# Reshaping a minibinder's interface with a nuclear transport factor 2 family protein

The starting design was a helical minibinder of 71 residues, modelled against a nuclear transport factor 2 family protein. All structures and changes in binding described here were computed, not measured.

Target sequence: MPSISAALRDLLGATDLTVEDALTRHVADDYRQSTDGTWIDRAAFAAQLTQLRGFVEHIDIEVKGELTQGASYAERHVITVTGRDGSTGSQEVYLFGEIAADGRFAWLEELTRALPTA

Starting design: MTIEELLRSFLSDEAFEKVMKVIRDNVKKKFTDELKNELMQIVKDSGDKIDGWFLSIILQLAFESIKKEYQ

Predicted structure:
Amino acid sequence: MPSISAALRDLLGATDLTVEDALTRHVADDYRQSTDGTWIDRAAFAAQLTQLRGFVEHIDIEVKGELTQGASYAERHVITVTGRDGSTGSQEVYLFGEIAADGRFAWLEELTRALPTA
Amino acid sequence: MTIEELLRSFLSDEAFEKVMKVIRDNVKKKFTDELKNELMQIVKDSGDKIDGWFLSIILQLAFESIKKEYQ
């Protein structure tokens, strides 16, 4: 079963996958996403993830809900990112998207809410 | 690379300086969603195109990292 939380663990937490390998596993070749109304394409997303991955020590994702119906996908989770300098950031994420016929995500739309960490 | 250097790499110089001023002016407070949205608006007004989730995480990490330096 395709899962955005599984994709994020591969993209940001895996040490045995490149960002491109993780993207190829989880998202379509023409993937696009929007968070808070800003759309980016797959290449831009890969570049940004590659830079963020270099700072990340580990991530924690608590899935609050997940639904798949047909090609439609929805997930609500809290992600906490710990940087190599010991800093942490937490975001509550609501996302909706489409799963392509091959089981990879075609696109996502997300809304986020920052959560205080201390 | 520091989180501050990473943040700078995505922003124009003007946007970066505005963002850093707001962060430094607020380091004694908690990083709220209202503060996040204020910072995000500065970036949007500058015309920089960055994924919102990605920017939100980096801004929070930068805030928390700078806050630790003031302790």

The binder's first helix laid Ile3, Leu6 and Phe10 along a helix bearing target Gln48, Gln51, Leu52 and Phe55. A loop carrying Asp51, Trp53 and Phe54 sat between that helix and the target's strands. The binder's fourth helix ran along target residues 85 to 91, while Phe31, Asp33 and Lys36 met target residues 112 to 114.

Each round mutated the baseline, meaning the best design so far. Residues belong to the binder unless identified as the target's.

## The target's strands and their surroundings

In round 1, variant Asp33Glu + Lys68Asn had lower predicted affinity than the baseline. Glu33 kept the contact with target Arg113 and the hydrogen bond to the backbone of target Ala114, while Asn68 lost a faint contact with target residues 85 to 87. These small differences did not clearly explain the result, and neither mutation was kept.

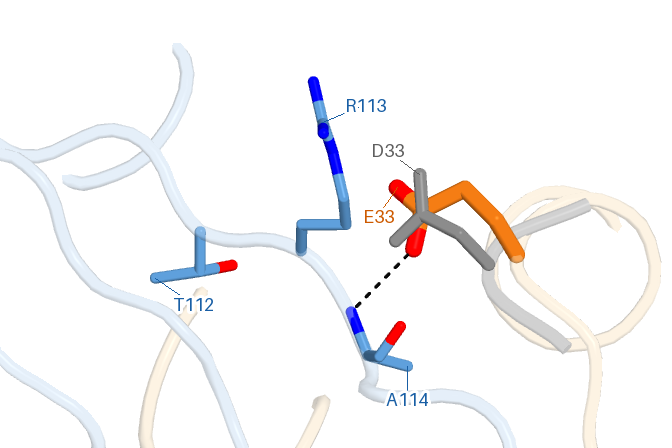
Asp33Glu beside target Thr112, Arg113 and Ala114, with the old side chain gray, the new one orange and target residues blue. In every panel, a dashed line is a polar contact in that particular model; the text goes by what most predictions agree on, which may be fewer bonds.

In round 2, predicted binding by the Phe31Val + Ile57Phe variant trailed that of the baseline. The shorter Val31 no longer reached target Ala114. Phe57 spread onto target Gly89 and Ser90, but Asp33 and Ser65 lost their hydrogen bonds to the target. The ring may have gained surface at the expense of the fit elsewhere.

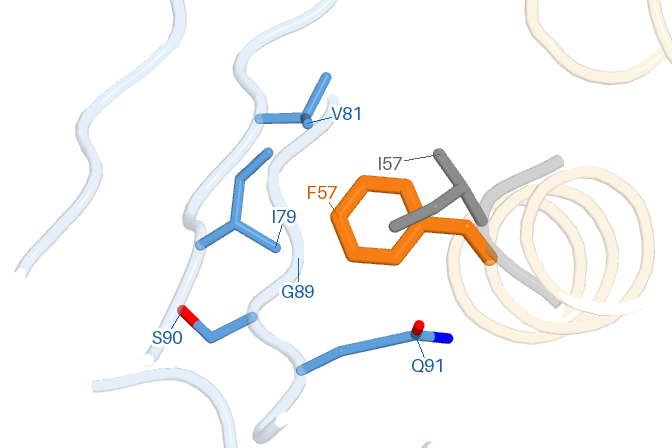
Ile57Phe among target Val81, Gly89, Ser90 and Gln91.

In silico, the affinity of round 3's Met1Leu + Phe10Gln + Asp51Thr variant was on par with the baseline, which stayed in place. Leu1 and Gln10 only grazed the target helix. Thr51 gave up aspartate's hydrogen bonds to target Gln33 and Thr35 and rested against target Thr38 and Ile40, suggesting that those bonds brought little net benefit.

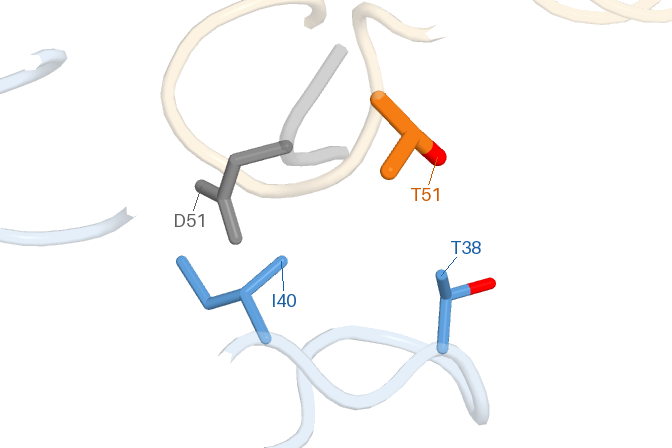
Asp51Thr near target Thr38 and Ile40, with the old binder overlaid on the new pose.

## The binder's fourth helix and the loop before it

Round 4's variant, Ser9His + Ser56Asn + Leu61Ser, had lower computed affinity than the baseline. His9 met target Gln51, and Asn56 formed hydrogen bonds to target Asp36 and Thr112. Ser61, however, lost leucine's contact with target Ser87 and Thr88. The new polar contacts perhaps could not repay the lost nonpolar packing.

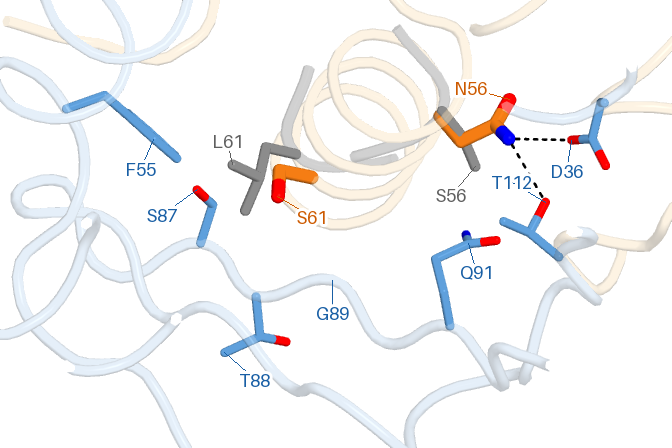
Leu61Ser and Ser56Asn with target Asp36, Phe55, Ser87, Thr88, Gln91 and Thr112.

In round 5, modelled binding by the Ile58Glu + Leu61Asn variant fell far behind that of the baseline, and the binder could not be placed reliably. Ile58 and Leu61 had covered target Leu52 and Phe55, respectively. Burying charged or polar groups there would strip them of water without offering partners, a plausible cause.

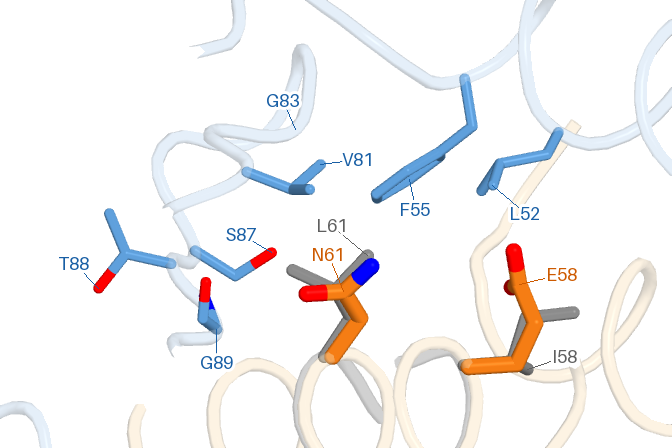
Leu61Asn and Ile58Glu laid onto the earlier pose, near target Leu52, Phe55 and Val81.

In round 6, the Trp53Gly + Glu64Asp variant's predicted affinity improved greatly over the baseline, and both mutations were carried forward. Trp53 had lain against target Leu12, Thr35, Leu52 and Thr112, whereas Gly53 made only glancing contacts. With the tryptophan gone, Phe54 reached target Leu8, Leu12 and Phe45, so removing bulk may have let it settle into a hydrophobic pocket.

Where Glu64 had hardly engaged, Asp64 lay against target Ser87 and hydrogen-bonded to target Thr117 and the backbone of target Thr88. Lys36 also gained a salt bridge with target Asp36. Either mutation, or both, could have been responsible for the outcome.

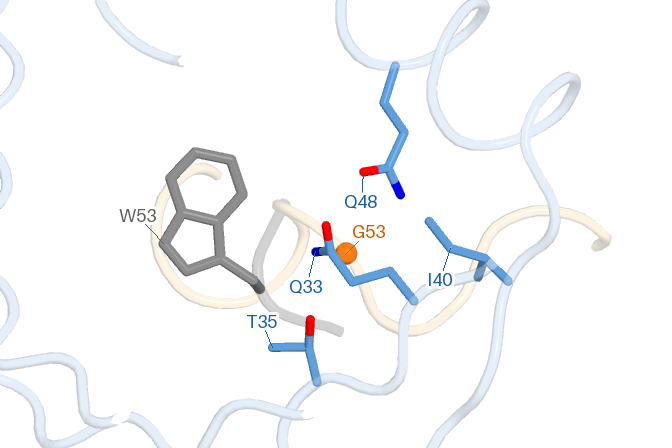
Trp53Gly near target Gln33, Thr35, Ile40 and Gln48, with the old binder overlaid on the new pose.

In round 7, variant Asp33His + Gly52Pro + Gln60His had lower predicted affinity than the new baseline. His33 left target Arg113, Pro52 lost glycine's backbone hydrogen bond to target Gln48, and His60 lost the bond to the backbone of target Leu115. Lys36's salt bridge also disappeared, so several polar losses may have added up.

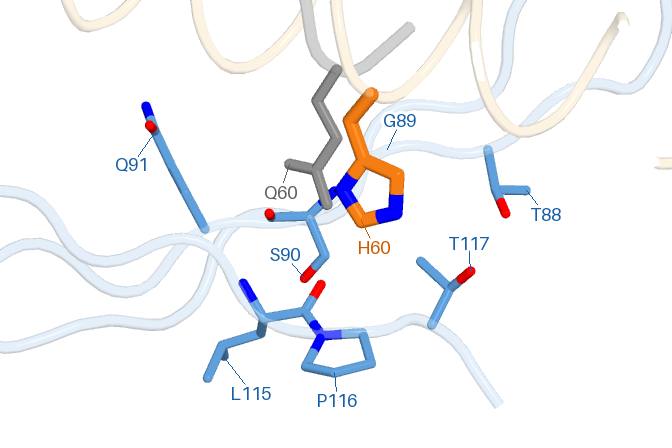
Gln60His beside target Gly89, Ser90, Leu115 and Thr117.

Computed binding by round 8's Asp33Phe + Asp51Met + Gly53Ser variant trailed that of the baseline. Phe33 made no lasting contact, while Met51 touched target Thr38 as aspartate had. Ser53 gained hydrogen bonds to target Gln33 and Thr35, but Phe54 lost target Leu8 and its backbone bond to target Gln48. Even a small side chain at position 53 may have disturbed its neighbour.

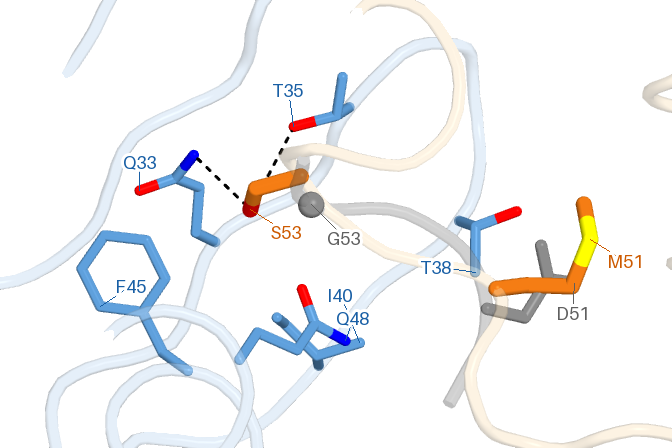
Gly53Ser and Asp51Met with target Gln33, Thr35, Thr38, Phe45 and Gln48.

## The target's hydrophobic face and its rim

In silico, the affinity of round 9's Asp33His + Phe54Ile variant declined sharply relative to the baseline. The binder adopted a different pose, with His33 away from its former partners and Ile54 holding no stable contact. The smaller, branched isoleucine probably could not replace the ring among target Leu8, Leu12, Phe45, Leu49 and Leu52.

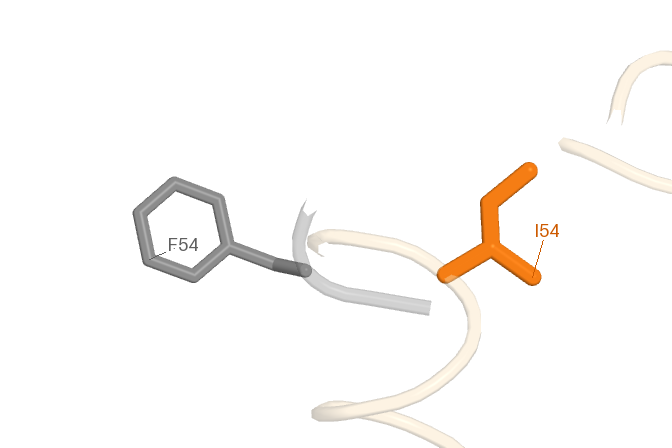
Phe54Ile, with the old binder overlaid on the new pose and no target residue near enough to draw.

In round 10, variant Leu6Ala + Leu61Phe had far lower modelled affinity than the baseline. Ala6 kept target Phe55 but lost target Gln51 and Leu52. Phe61 retained leucine's partners and added target Gly83. A gap at position 6 was a likely cause, although crowding by the new ring could not be excluded.

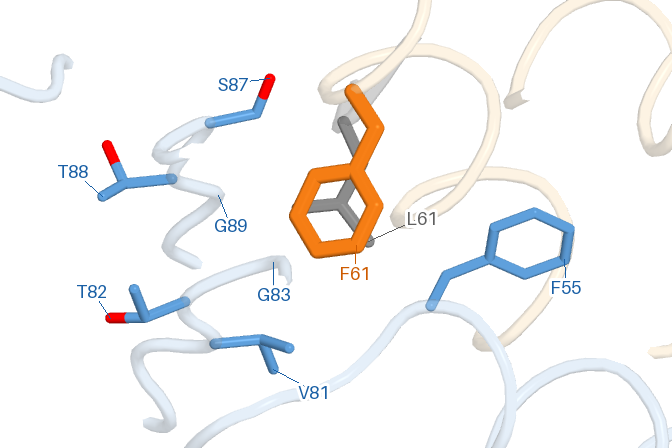
Leu61Phe among target Phe55, Val81, Gly83, Ser87 and Thr88.

In round 11, predicted binding by the Lys44Ala + Ile58Ala variant fell short of the baseline's. Lys44 had only brushed target Thr38, whereas Ile58 had rested on target Leu52, and neither alanine held a contact. The lost hydrophobic cover seemed the likelier cause, though Asp33 also disengaged.

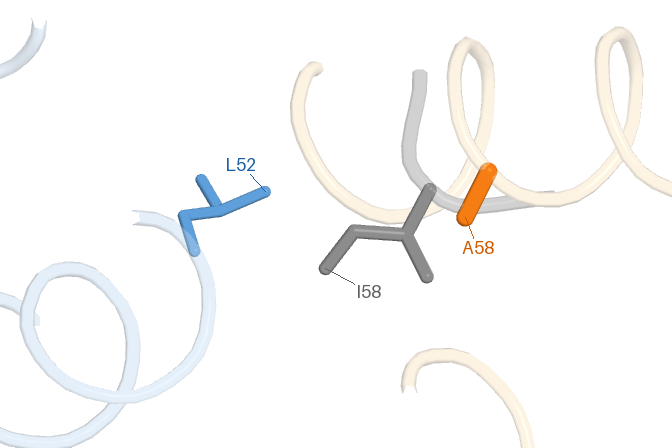
Ile58Ala beside target Leu52.

In round 12, the Phe31Ala + Lys68Leu variant's computed affinity declined relative to the baseline. Position 68 remained at the fringe, while Ala31 lost target Ala114, as Val31 had earlier. Together, the two rounds suggested that Phe31's reach was useful, though neither tested it alone.

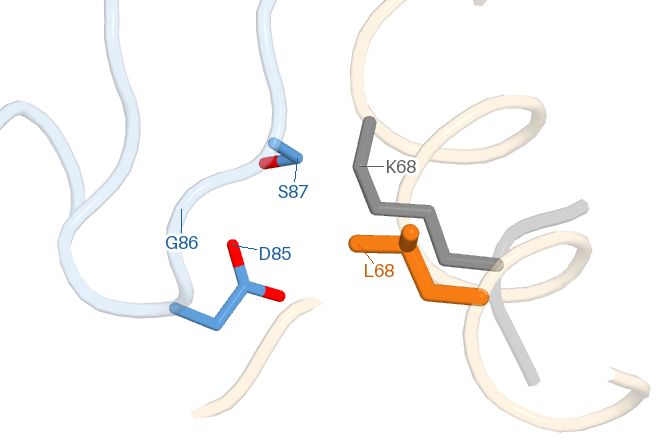
Lys68Leu near target Asp85, Gly86 and Ser87.

Round 13's variant, Asp33Glu + Phe54Trp + Leu61Lys, had far lower predicted affinity than the baseline. No dependable bound structure emerged, so only the old contacts offered clues. Tryptophan may have been too large for Phe54's pocket, and lysine would have brought a charge to where Leu61 covered target Phe55 and Val81.

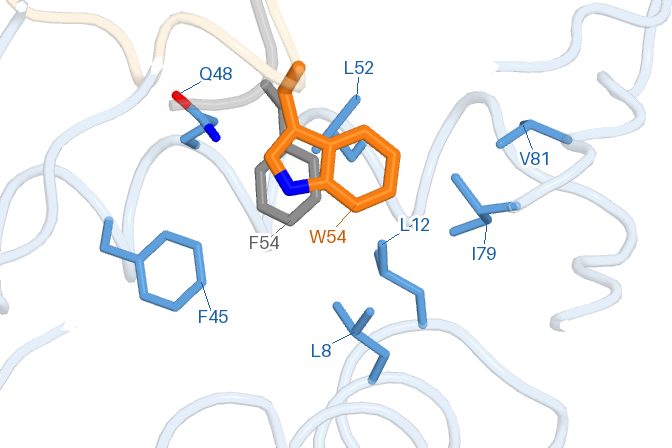
Phe54Trp with target Leu8, Leu12, Phe45, Gln48 and Leu52.

## Around target Thr38 and the Gln48 helix

In round 14, predicted binding by the Phe10Val + Ile50Val + Asp51Leu variant surpassed that of the baseline, and all three mutations were carried forward. Val10 largely withdrew from target Gln48 and Gln51, while Val50 stayed against target Gln48. Asp51 had lost its hydrogen bonds in round 6 and merely leaned on target Thr38. Leucine made the same contact without a charge, which may have suited the threonine's methyl group better.

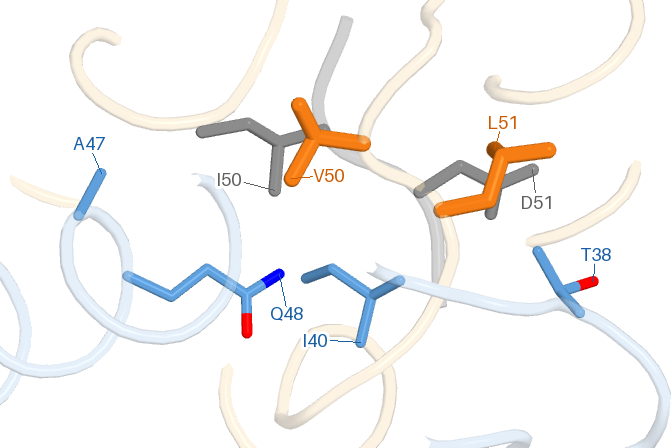
Asp51Leu and Ile50Val beside target Thr38, Ile40, Ala47 and Gln48.

In silico, the affinity of round 15's Leu55Arg + Ile58Val variant dropped steeply relative to the new baseline. Arg55 exchanged a faint contact with target Gln48 for a hydrogen bond to target Thr38. However, Val58 scarcely reached target Leu52, and Leu6 lost it too. Uncovering that leucine may have been costly, though arginine could also have shifted the fit.

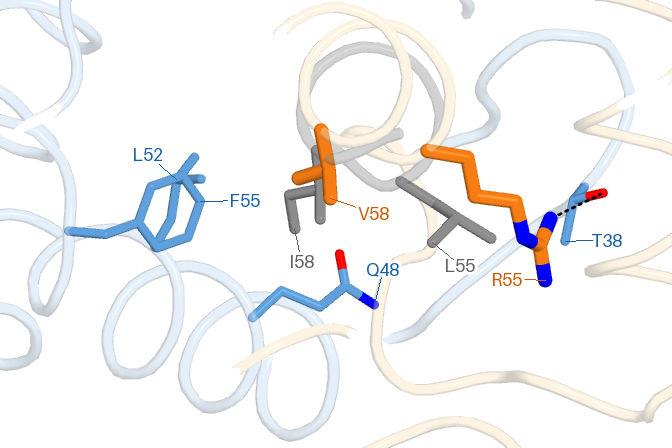
Ile58Val and Leu55Arg with target Thr38, Gln48, Leu52 and Phe55.

In round 16, variant Val10Phe + Val50Ile had predicted affinity similar to that of the baseline, which was retained. Phe10 regained target Gln48 and Gln51, while Ile50 made no persistent contact. Undoing these two mutations from round 14 made little difference, which pointed to Asp51Leu as the main source of that round's computed gain.

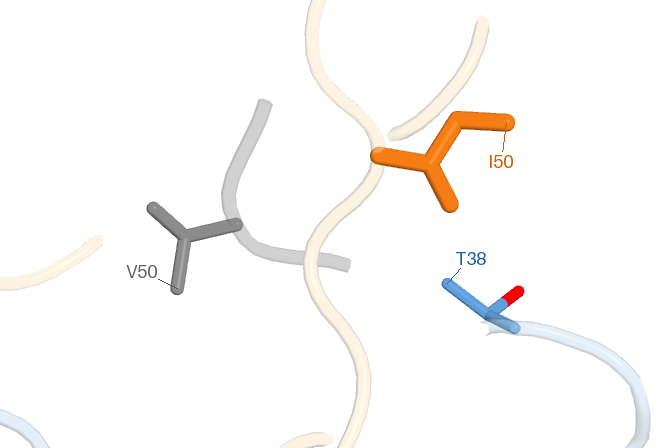
Val50Ile near target Thr38, with the old binder overlaid on the new pose.

Modelled binding by round 17's Leu6Gly + Val50Glu variant lagged far behind that of the baseline. Gly6 lost target Gln51 and Leu52 and only skimmed target Phe55, while Glu50 loosened the contact with target Gln48. This echoed round 10, again suggesting a need for bulk at position 6. Glycine may also have destabilized the first helix.

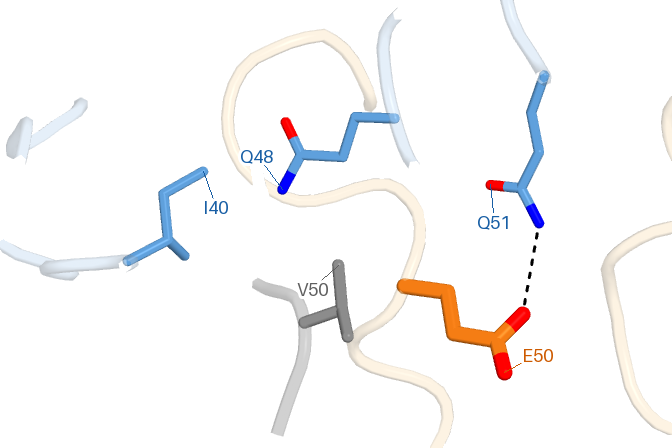
Val50Glu near target Ile40, Gln48 and Gln51.

In round 18, the Ile3Val + Val10Phe + Leu51Asp variant's predicted affinity declined greatly relative to the baseline. Val3 still met target Phe55, and Phe10 made the contacts tolerated in round 16. Asp51 recovered its hydrogen bonds to target Gln33 and Thr35, but Lys36's salt bridge and Gly52's backbone bond were lost. This fitted a preference for leucine at position 51, although Ile3Val may have contributed.

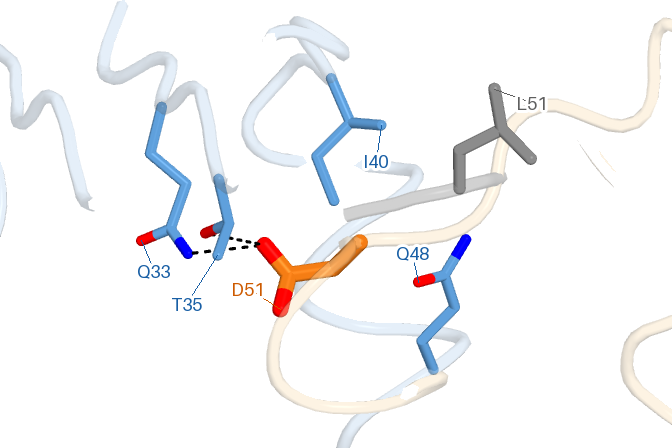
Leu51Asp near target Gln33, Thr35, Ile40 and Gln48, with the old binder overlaid on the new pose.

## The whole interface

The best design came from round 14 and carried Phe10Val + Ile50Val + Asp51Leu + Trp53Gly + Glu64Asp. Its predicted binding was far better than the starting design's, and its interface was modelled with confidence.

Final design: MTIEELLRSVLSDEAFEKVMKVIRDNVKKKFTDELKNELMQIVKDSGDKVLGGFLSIILQLAFDSIKKEYQ

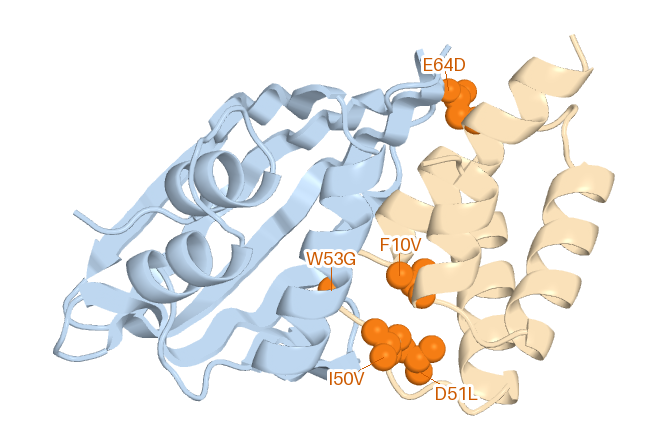
The final complex, with the target pale blue, the binder pale orange and side chains that differ from the start as orange spheres.

Most mutations were tested in groups, so the preferences at single positions remain inferences. The predictions favored a closely fitted hydrophobic centre: phenylalanine at 54 in the pocket of target Leu8, Leu12, Phe45, Leu49 and Leu52, with the aliphatic Leu6, Ile57, Ile58 and Leu61 covering target Leu52, Phe55 and Val81. In the loop, they favored glycine at 53, apparently to give Phe54 room, and leucine over aspartate at 51, beside target Thr38.

Around that centre, the favored designs used polar side chains to bond with the target's backbone: Asp33 with target Ala114, Lys36 with target Thr112, Gln60 with target Ser90 and Leu115, and Asp64 with target Thr88. They also kept Phe31 against target Ala114 and paired Lys36's charge with target Asp36. Position 10 accepted either valine or phenylalanine.

The predictions argued against shrinking positions 6, 31 or 58, resizing Phe54, placing rings at 57 or 61, and putting polar or charged groups at 58 or 61. Above all, they disfavored gaining hydrogen bonds at the cost of packing in the hydrophobic centre.